# Case Study: A Minibinder Against a Lipocalin-Like Domain

The target is a lipocalin-like domain-containing protein from Flavobacteriales.

Target sequence: MFKVFCLASFLAVSSLINAQKITKENVTGFWKLKEAGFYEGKEKVIKEFDNCRLMRNYAIREDGFAVYNYTEGSVGNCSPSEPRLSFWRIVENRIQFYVDDQNILEEVVVIMNKDNTITFSSYIPERKKVDGDAFAEKIANTVHYDILEKQ
Starting binder: VKELNRESYRTRLSDKRGMRKRIEAKNLDELVEKLKEVAKEEIKKYGEKLFEATLYDEEDGAEYVVVYDLEKDTLRIYRAYSGELLVER

Predicted starting complex, target first:
Amino acid sequence: MFKVFCLASFLAVSSLINAQKITKENVTGFWKLKEAGFYEGKEKVIKEFDNCRLMRNYAIREDGFAVYNYTEGSVGNCSPSEPRLSFWRIVENRIQFYVDDQNILEEVVVIMNKDNTITFSSYIPERKKVDGDAFAEKIANTVHYDILEKQ
Amino acid sequence: VKELNRESYRTRLSDKRGMRKRIEAKNLDELVEKLKEVAKEEIKKYGEKLFEATLYDEEDGAEYVVVYDLEKDTLRIYRAYSGELLVER
Repeated sequence: MFKVFCLASFLAVSSLINAQKITKENVTGFWKLKEAGFYEGKEKVIKEFDNCRLMRNYAIREDGFAVYNYTEGSVGNCSPSEPRLSFWRIVENRIQFYVDDQNILEEVVVIMNKDNTITFSSYIPERKKVDGDAFAEKIANTVHYDILEKQ
Repeated sequence: VKELNRESYRTRLSDKRGMRKRIEAKNLDELVEKLKEVAKEEIKKYGEKLFEATLYDEEDGAEYVVVYDLEKDTLRIYRAYSGELLVER
């Protein structure tokens, strides 16, 4: 009786994409905004920023503090805003920037990219409801992303 | 809403199709009027009934979503991220 040999190419080997867990070592550093946008369905929409907005950065420090520096205005009239100081911690694939457990200032989903960049994106664990305005509801549930480059 | 009650606006409008426009206005009424004109041109170009775009305020970095309904001749400006309706004209 002839047995059919299944050539099981381990396509699971093609998943050699390291599901890289984010670690304190991976995320510490000085990260400058390179690109920001949002998703509309599967399409990536890149927001138009000038070089003023692209000066925004995170300093994620080994001592457990994070500083978010952002700038407002345009080239020639670009002002830094007051820096945001917080603690930071890793929760699964997310970073929480917090003051205490009741005061999480920002929470982002994190992807470590291969090109010395990190992606922060919106964390929306539950769909937000806005009665009577489908556009308001769509806007409230839009995933935004920042790509930052390690300096 | 205080972000949208000013004596000058310097803004950039953009959409997912790659339209880009710089819009300056001396007050909210003029801003709305200019936004409607851009929206009507884009609607006519693509044969649509709705226009949706991102409006970026160059003065304070505030971001908005603009929606124009041709049939109602109604412009809505929402705060980005939250979806709070700020203007309906």

Structures and outcomes alike were worked out by computer from the modelled interface, and none was measured in an experiment.

## The Charged Edge and Phe135

The first step combined E52Q, E58Q and S82A. On binder strand 3, Glu52 formed a salt bridge with target Lys138, although target Glu40 lay close by with the same charge. Glu58 and Ser82, both in loops, made only marginal contact, the former with target Gly73 and Ser74, the latter with Ala136 and Ala140. Predicted affinity: a large decline from the best design so far, which stayed unchanged. The model gave no reliable placement for the variant, so its contacts cannot be read. Neutral Gln52 could no longer pair with Lys138 as an ion, which may have contributed, but the three changes were not separated.

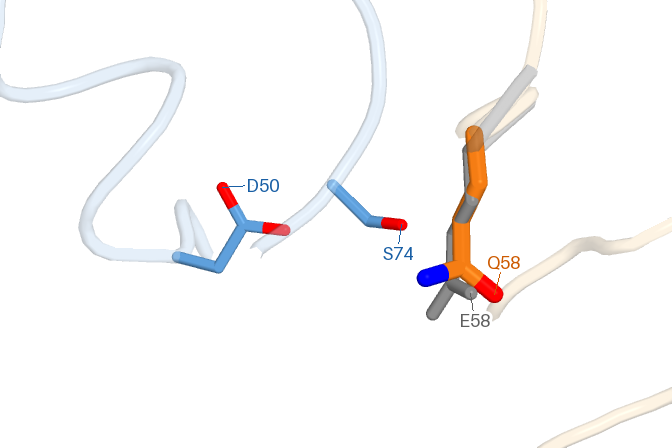
Close-up of E58Q near target Asp50 and Ser74, laid onto the earlier design's pose, with the old side chain gray, the new one orange and the target's residues blue. The close-ups each come from a single predicted structure, whose polar contacts are dashed; the discussion ignores those that don't recur across predictions.

The second step brought in R10S, L50F and D60I. Arg10, on strand 1, hydrogen-bonded to target Ser74; Leu50, on strand 3, packed against target Phe135; Asp60, in a loop, lay at the margin of target Glu72. The triple variant's engagement with the target likely faded, and severely, so it was set aside. Phe50 still packed against Phe135, but Ser10 had no lasting contact and Ile60 now grazed target Arg84 and Leu105. The binder had settled in a different pose, so the loss cannot be assigned to one residue.

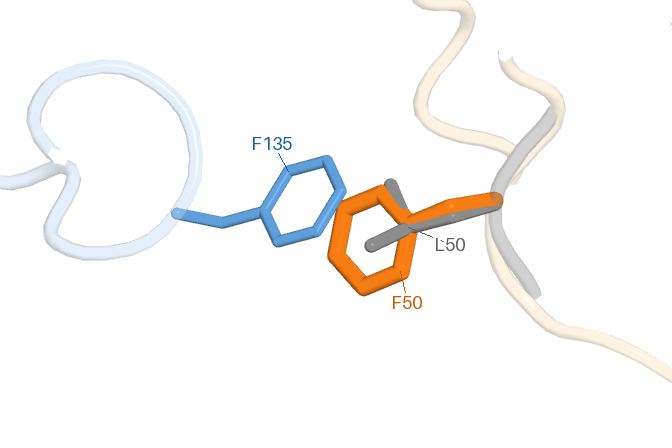
Close-up of L50F at target Phe135, with the old binder laid onto the new pose.

Next came E63M with V67W, both on strand 4. Glu63 packed on target Lys47 and formed salt bridges with Lys47 and Arg53, while Val67 packed on Phe135. Versus the best design so far, the double variant was probably the weaker binder, and it was not kept. Met63 still lay against Lys47 but had no charge to offer it or Arg53, a likely part of the cost. Trp67 kept Phe135, as binder Leu50 lost that contact and Glu52 and Val65 gained it. Arg12 also lost its packing on target Glu48.

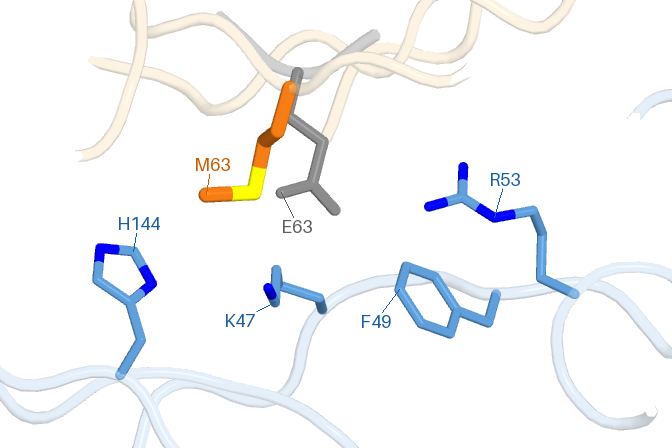
Close-up of E63M with target Lys47, Phe49, Arg53 and His144.

## Around Arg53, Gly73 and Glu48

The fourth step was a single change, E59D, in the loop after strand 3, where Glu59 just reached target Gly73. Relative to the best design so far, E59D was not predicted to alter the association with the target, and the earlier design was retained. Asp59 made the same slight contact, though Arg12 again lost its packing on Glu48. Keeping the charge while shortening the side chain by one carbon is a mild change, in line with the result.

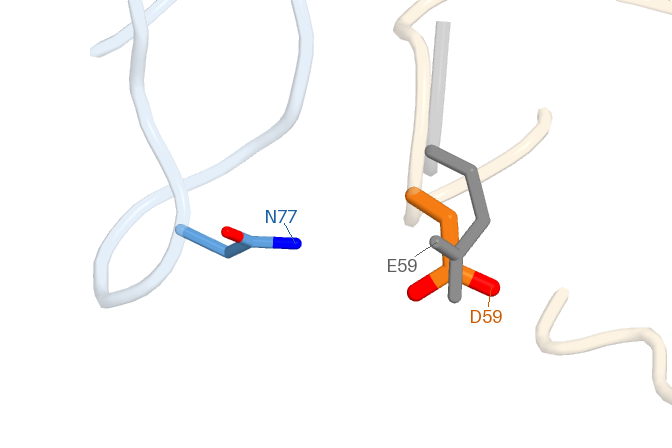
Close-up of E59D beside target Asn77.

Y56R, E63N and R76K were then made together. Tyr56, on strand 3, packed on target Arg53; Glu63 held its salt bridges to Lys47 and Arg53; Arg76, on strand 5, lay at the fringe of target Asp133. The interaction made by this variant was predicted to lose a great deal of strength against the best design so far, which remained in place. Arg56 gained a salt bridge with target Glu72 but sat close to two like charges, target Arg53 and Arg56. Asn63 kept no steady contact, and Lys76 stayed where Arg76 had been. Adding positive charge here while removing a negative one probably suited this basic patch poorly.

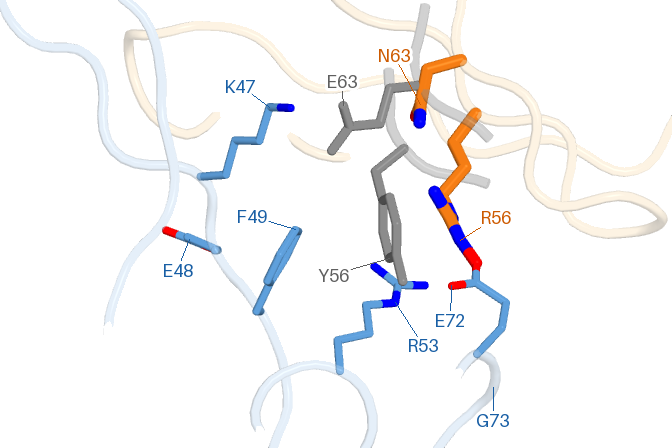
Close-up of Y56R and E63N among target Lys47, Glu48, Phe49, Arg53, Glu72 and Gly73.

The sixth step joined R20H, R76N and Y78R. Arg20, on strand 2, packed on target Glu48 and formed a salt bridge with it. Arg76 was marginal at Asp133. Tyr78, on strand 5, hydrogen-bonded to Asp133 and packed on Asp133, Phe135, Ala136 and Ile139. For this variant, the strength of binding was predicted to shrink greatly, and nothing was carried forward. No trustworthy pose emerged. A charged Arg78 seems a poor substitute for an aromatic ring among Phe135, Ala136 and Ile139, but the other changes may share the blame.

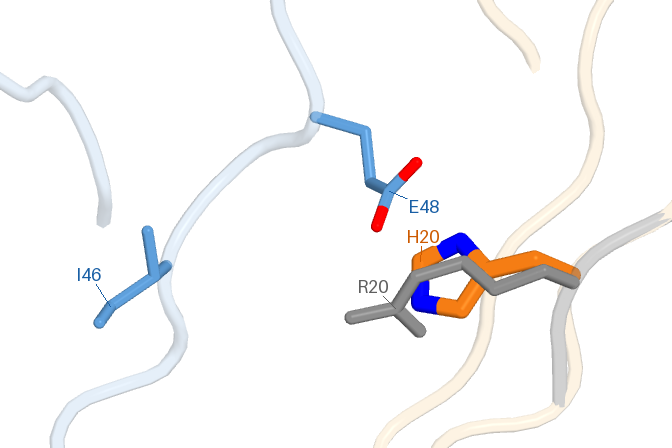
Close-up of R20H near target Ile46 and Glu48, laid onto the earlier design's pose.

## The Loop Between Strands 3 and 4

T11A, E48D and D57F followed, at binder positions on strand 1, in a loop and on strand 3. None of the three original residues had a steady contact with the target. Predicted affinity: an improvement over the best design so far, and all three changes were carried forward. The new residues did not touch the target either. The one gain was elsewhere: the side chain of binder Tyr56 now hydrogen-bonded to the backbone of target Gly73. Any benefit was presumably indirect, and the contacts do not show which change brought it.

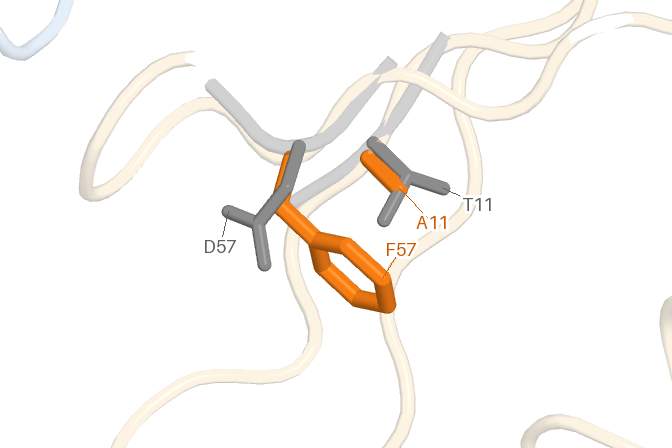
Close-up of D57F and T11A, with no target residue close enough to be drawn.

E59D was then tried again, now on the updated design, where Glu59 still only brushed Gly73. The E59D variant's engagement with the target likely intensified, and it became the best design so far. Asp59 touched Glu72 and Gly73 lightly. Around it, Tyr56 packed on target Phe49, and the backbones of Phe57 and Asp60 hydrogen-bonded to Arg53. In exchange, Tyr56 lost its bond to Gly73 and Glu63 its salt bridge with Arg53. The same change had been neutral before, so its effect appears to depend on its surroundings.

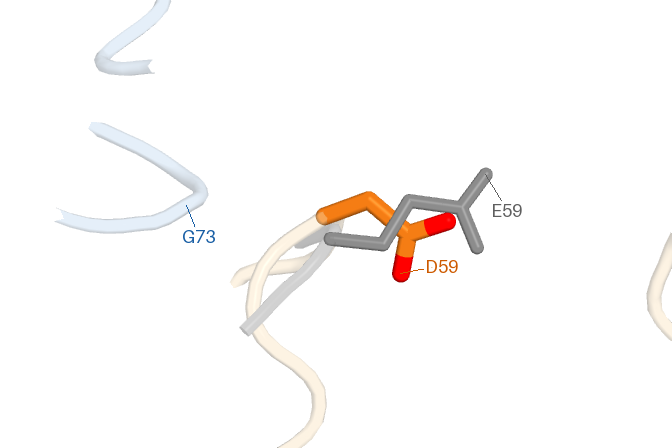
Close-up of E59D beside target Gly73.

The ninth step changed K16F, E52R and Y56M. Lys16, in a loop, formed a salt bridge with target Glu40 and packed on Val45; Glu52 bridged Lys138 near Glu40; Tyr56 packed on Phe49 and Arg53. Versus the best design so far, this variant was probably much the weaker binder, and it was dropped. Phe16 only skimmed target Glu43 and Val45. Arg52 now paired with Glu40 but faced the like charge of Lys138, while Met56 kept both of Tyr56's partners. Arg76 also lost a salt bridge with Asp133. Replacing Lys16 with an uncharged ring near acidic residues may have hurt, though the changes came together.

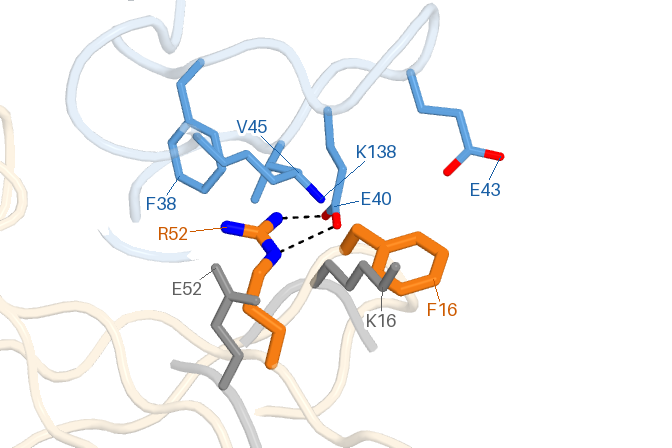
Close-up of E52R and K16F with target Phe38, Glu40, Glu43, Val45 and Lys138.

E63L came alone. Glu63 packed on Lys47 and Phe49 and kept its salt bridge with Lys47. Relative to the best design so far, E63L was predicted to weaken the association with the target greatly, so Glu63 stayed. Leu63 still packed on Lys47 but could not answer its charge, the likeliest reason for the loss. Glu58 also lost its packing on Ser74, and the Asp60 backbone its bond to Arg53.

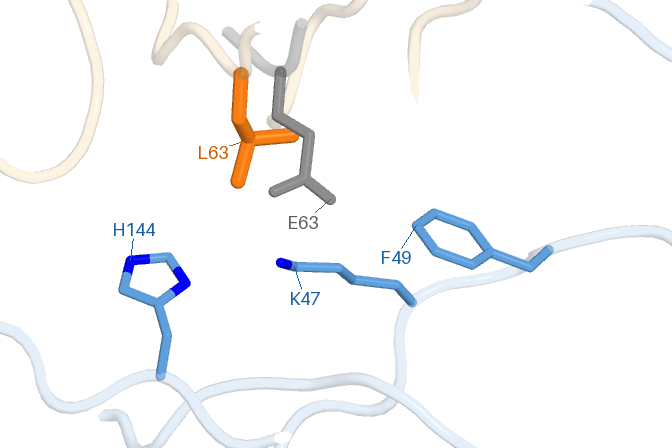
Close-up of E63L with target Lys47, Phe49 and His144.

## Tyr78, Arg20 and Strand 1

D59E was paired with Y78L. Asp59 had its light contact with Glu72 and Gly73, while Tyr78 had its hydrogen bond to Asp133 and its packing on Asp133, Phe135, Ala136 and Ile139. The interaction made by the double variant was predicted to lose much of its strength against the best design so far, which was left as it stood. The model could not place the variant dependably. Leucine is greasy enough for Phe135 but has no hydroxyl for Asp133, a plausible weakness that reverting Asp59 may have compounded.

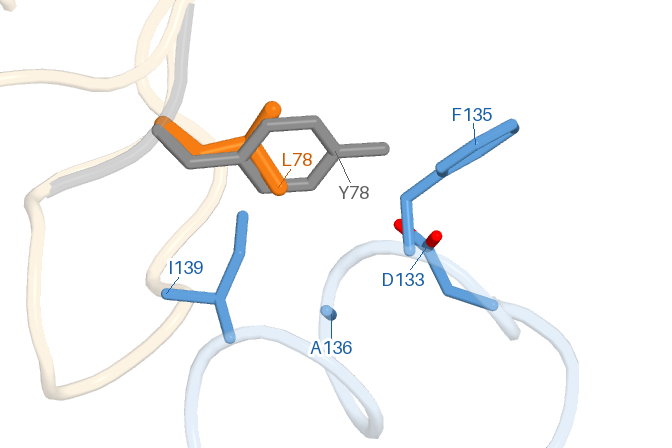
Close-up of Y78L with target Asp133, Phe135, Ala136 and Ile139, laid onto the earlier design's pose.

The twelfth step made R20H, R76K and S82P. Arg20 packed on and paired with Glu48, Arg76 formed a salt bridge with Asp133, and Ser82 lay at the edge of Ala140. For this variant, the strength of binding was predicted to shrink greatly, and it went no further. Again there was no dependable pose. Histidine is a less certain positive charge than arginine, which may have left Glu48 poorly matched, but the step does not isolate it.

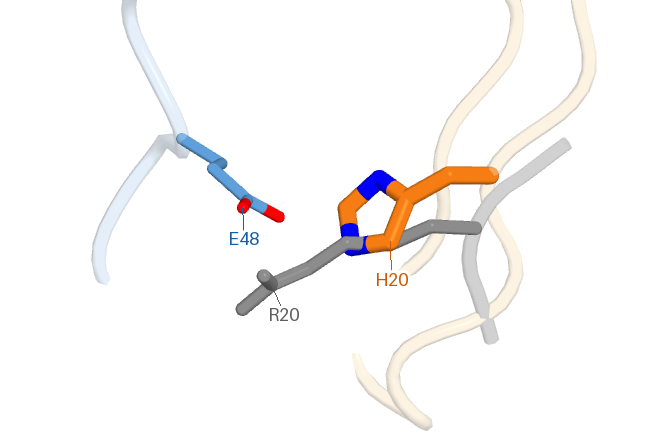
Close-up of R20H beside target Glu48.

K2H and T54D came next. Lys2, in a loop near the start of the chain, had no steady contact, and Thr54, on strand 3, only grazed target Phe38. Predicted affinity: an improvement over the best design so far, and both changes were adopted. His2 and Asp54 touched no more than their predecessors had. Instead, the Arg12 side chain hydrogen-bonded to the backbone of target Glu48, though near the like charge of Arg53, and Ser14 packed on Glu48. The Phe57 backbone lost its bond to Arg53. The contacts do not say how the two changes led to this.

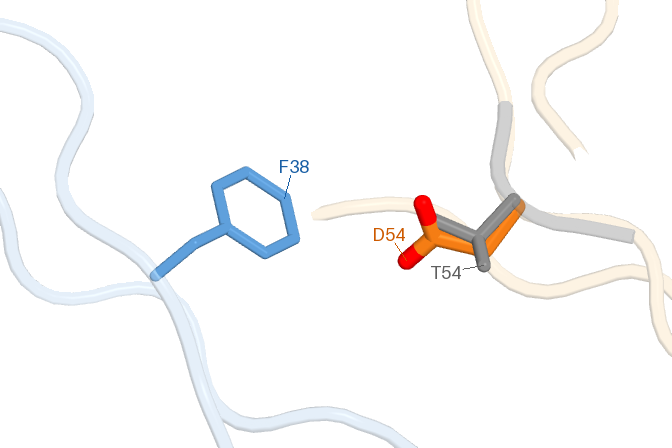
Close-up of T54D beside target Phe38.

R12M, K16M and A62S were then combined. Arg12 held the Glu48 backbone and formed a salt bridge with target Asp50; Lys16 paired with Glu40 and packed on Val45; the backbone of Ala62, on strand 4, hydrogen-bonded to Arg53. This variant's engagement with the target likely faded badly, and it was not kept. Met12 barely met Gly73, Met16 moved to Phe38, and Ser62 had no steady contact. The pose shifted, and Arg20 left Glu48 for Asp50 and the Gly73 backbone. Losing two positive charges opposite acidic residues is a likely cause.

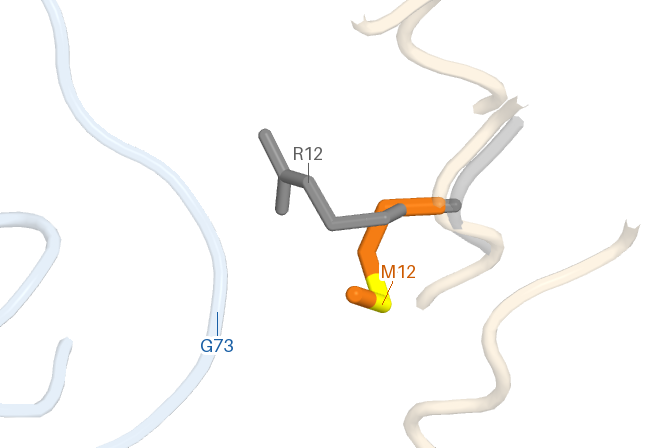
Close-up of R12M near target Gly73, with the old binder laid onto the new pose.

## Gly61, Glu63 and Tyr56

G61N tested the loop alone. The Gly61 backbone hydrogen-bonded to target Arg53, Arg56, Tyr70 and Glu72. Versus the best design so far, the G61N variant was probably the weaker binder, and glycine was retained. The Asn61 backbone kept Arg53 and Arg56, and the residue packed on Tyr70. Phe57 regained a backbone bond to Arg53 as Ala62 lost one. A side chain where there had been none probably disturbed this close fit.

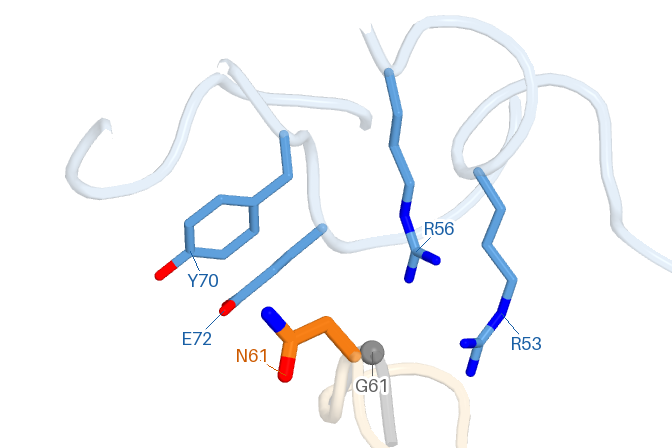
Close-up of G61N with target Arg53, Arg56, Tyr70 and Glu72.

E63D kept the charge of Glu63, which packed on Lys47 and Phe49 and paired with Lys47. Relative to the best design so far, E63D was predicted to weaken the association with the target greatly, and it was rejected. Asp63 paired with Arg56 instead, close to the like charge of target Asp146. Glu58 gained a backbone-to-backbone bond with Gly73, but Arg12 and Ser14 lost their contacts with Glu48, and Tyr56 lost Phe49. The shorter side chain probably could not serve Lys47 as glutamate had.

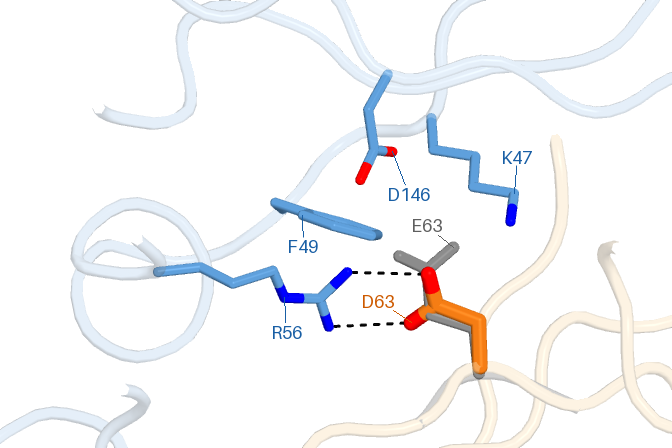
Close-up of E63D with target Lys47, Phe49, Arg56 and Asp146, with the old binder laid onto the new pose.

Y56D replaced the tyrosine that packed on Phe49 and Arg53. The interaction made by the Y56D variant was predicted to lose much of its strength against the best design so far, which again stood. Asp56 packed on Arg53 and formed a salt bridge with it, but contact with Phe49 was gone. So were the Arg12 and Ser14 contacts with Glu48 and the Gly61 backbone bond to Arg53. A new ion pair apparently did not repay the loss of the aromatic ring.

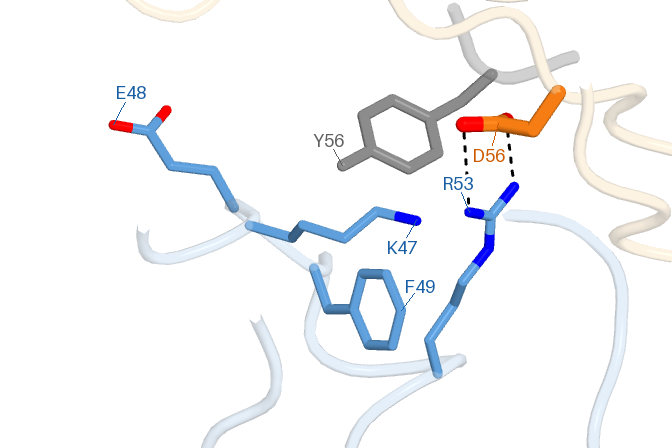
Close-up of Y56D with target Lys47, Glu48, Phe49 and Arg53.

The overall best was therefore the design carrying T11A, E48D, D57F, E59D, K2H and T54D, predicted to bind far more strongly than the starting binder.

Final binder: VHELNRESYRARLSDKRGMRKRIEAKNLDELVEKLKEVAKEEIKKYGDKLFEADLYFEDDGAEYVVVYDLEKDTLRIYRAYSGELLVER

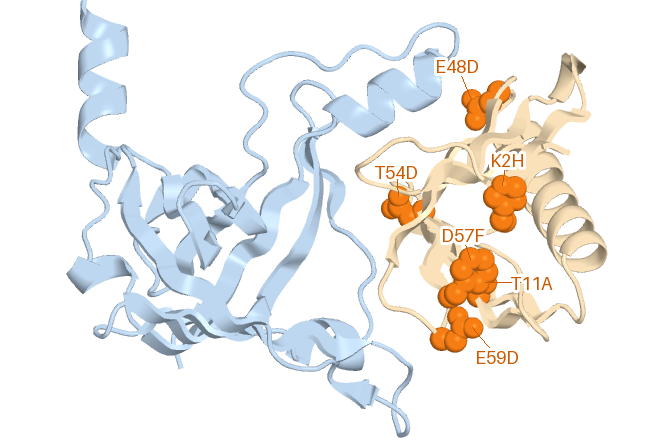
The whole final complex, with the target pale blue, the binder pale orange and the side chains that differ from the start shown as orange spheres.

## What This Target Wants from a Binder

The clearest lessons come from single changes. At position 63 the predictions favor glutamate, with both its charge and its length: leucine and aspartate each cost much on their own. At 56 they favor a large aromatic side chain reaching Phe49 and Arg53; aspartate alone was far weaker, and arginine and methionine appeared only in losing combinations. At 61 they favor glycine, whose backbone serves Arg53 and its neighbors.

Other preferences are more tentative, because the changes came in groups. Arginine at 12 and 20 and lysine at 16 suit the acidic Glu40, Glu48 and Asp50, and glutamate at 52 suits Lys138. Tyrosine at 78 combines a ring for Phe135 and Ile139 with a polar group for Asp133. Leu50 and Val67 supply modest greasy contacts to Phe135, and larger replacements there came only in weaker variants.

The predictions advise against stripping charge from these pairs, placing positive charge beside Arg53 and Arg56, or crowding the Gly61 turn. They leave more room at positions with little or no direct contact, where all the retained changes lay, though E59D shows that such a change may help only in the right surroundings.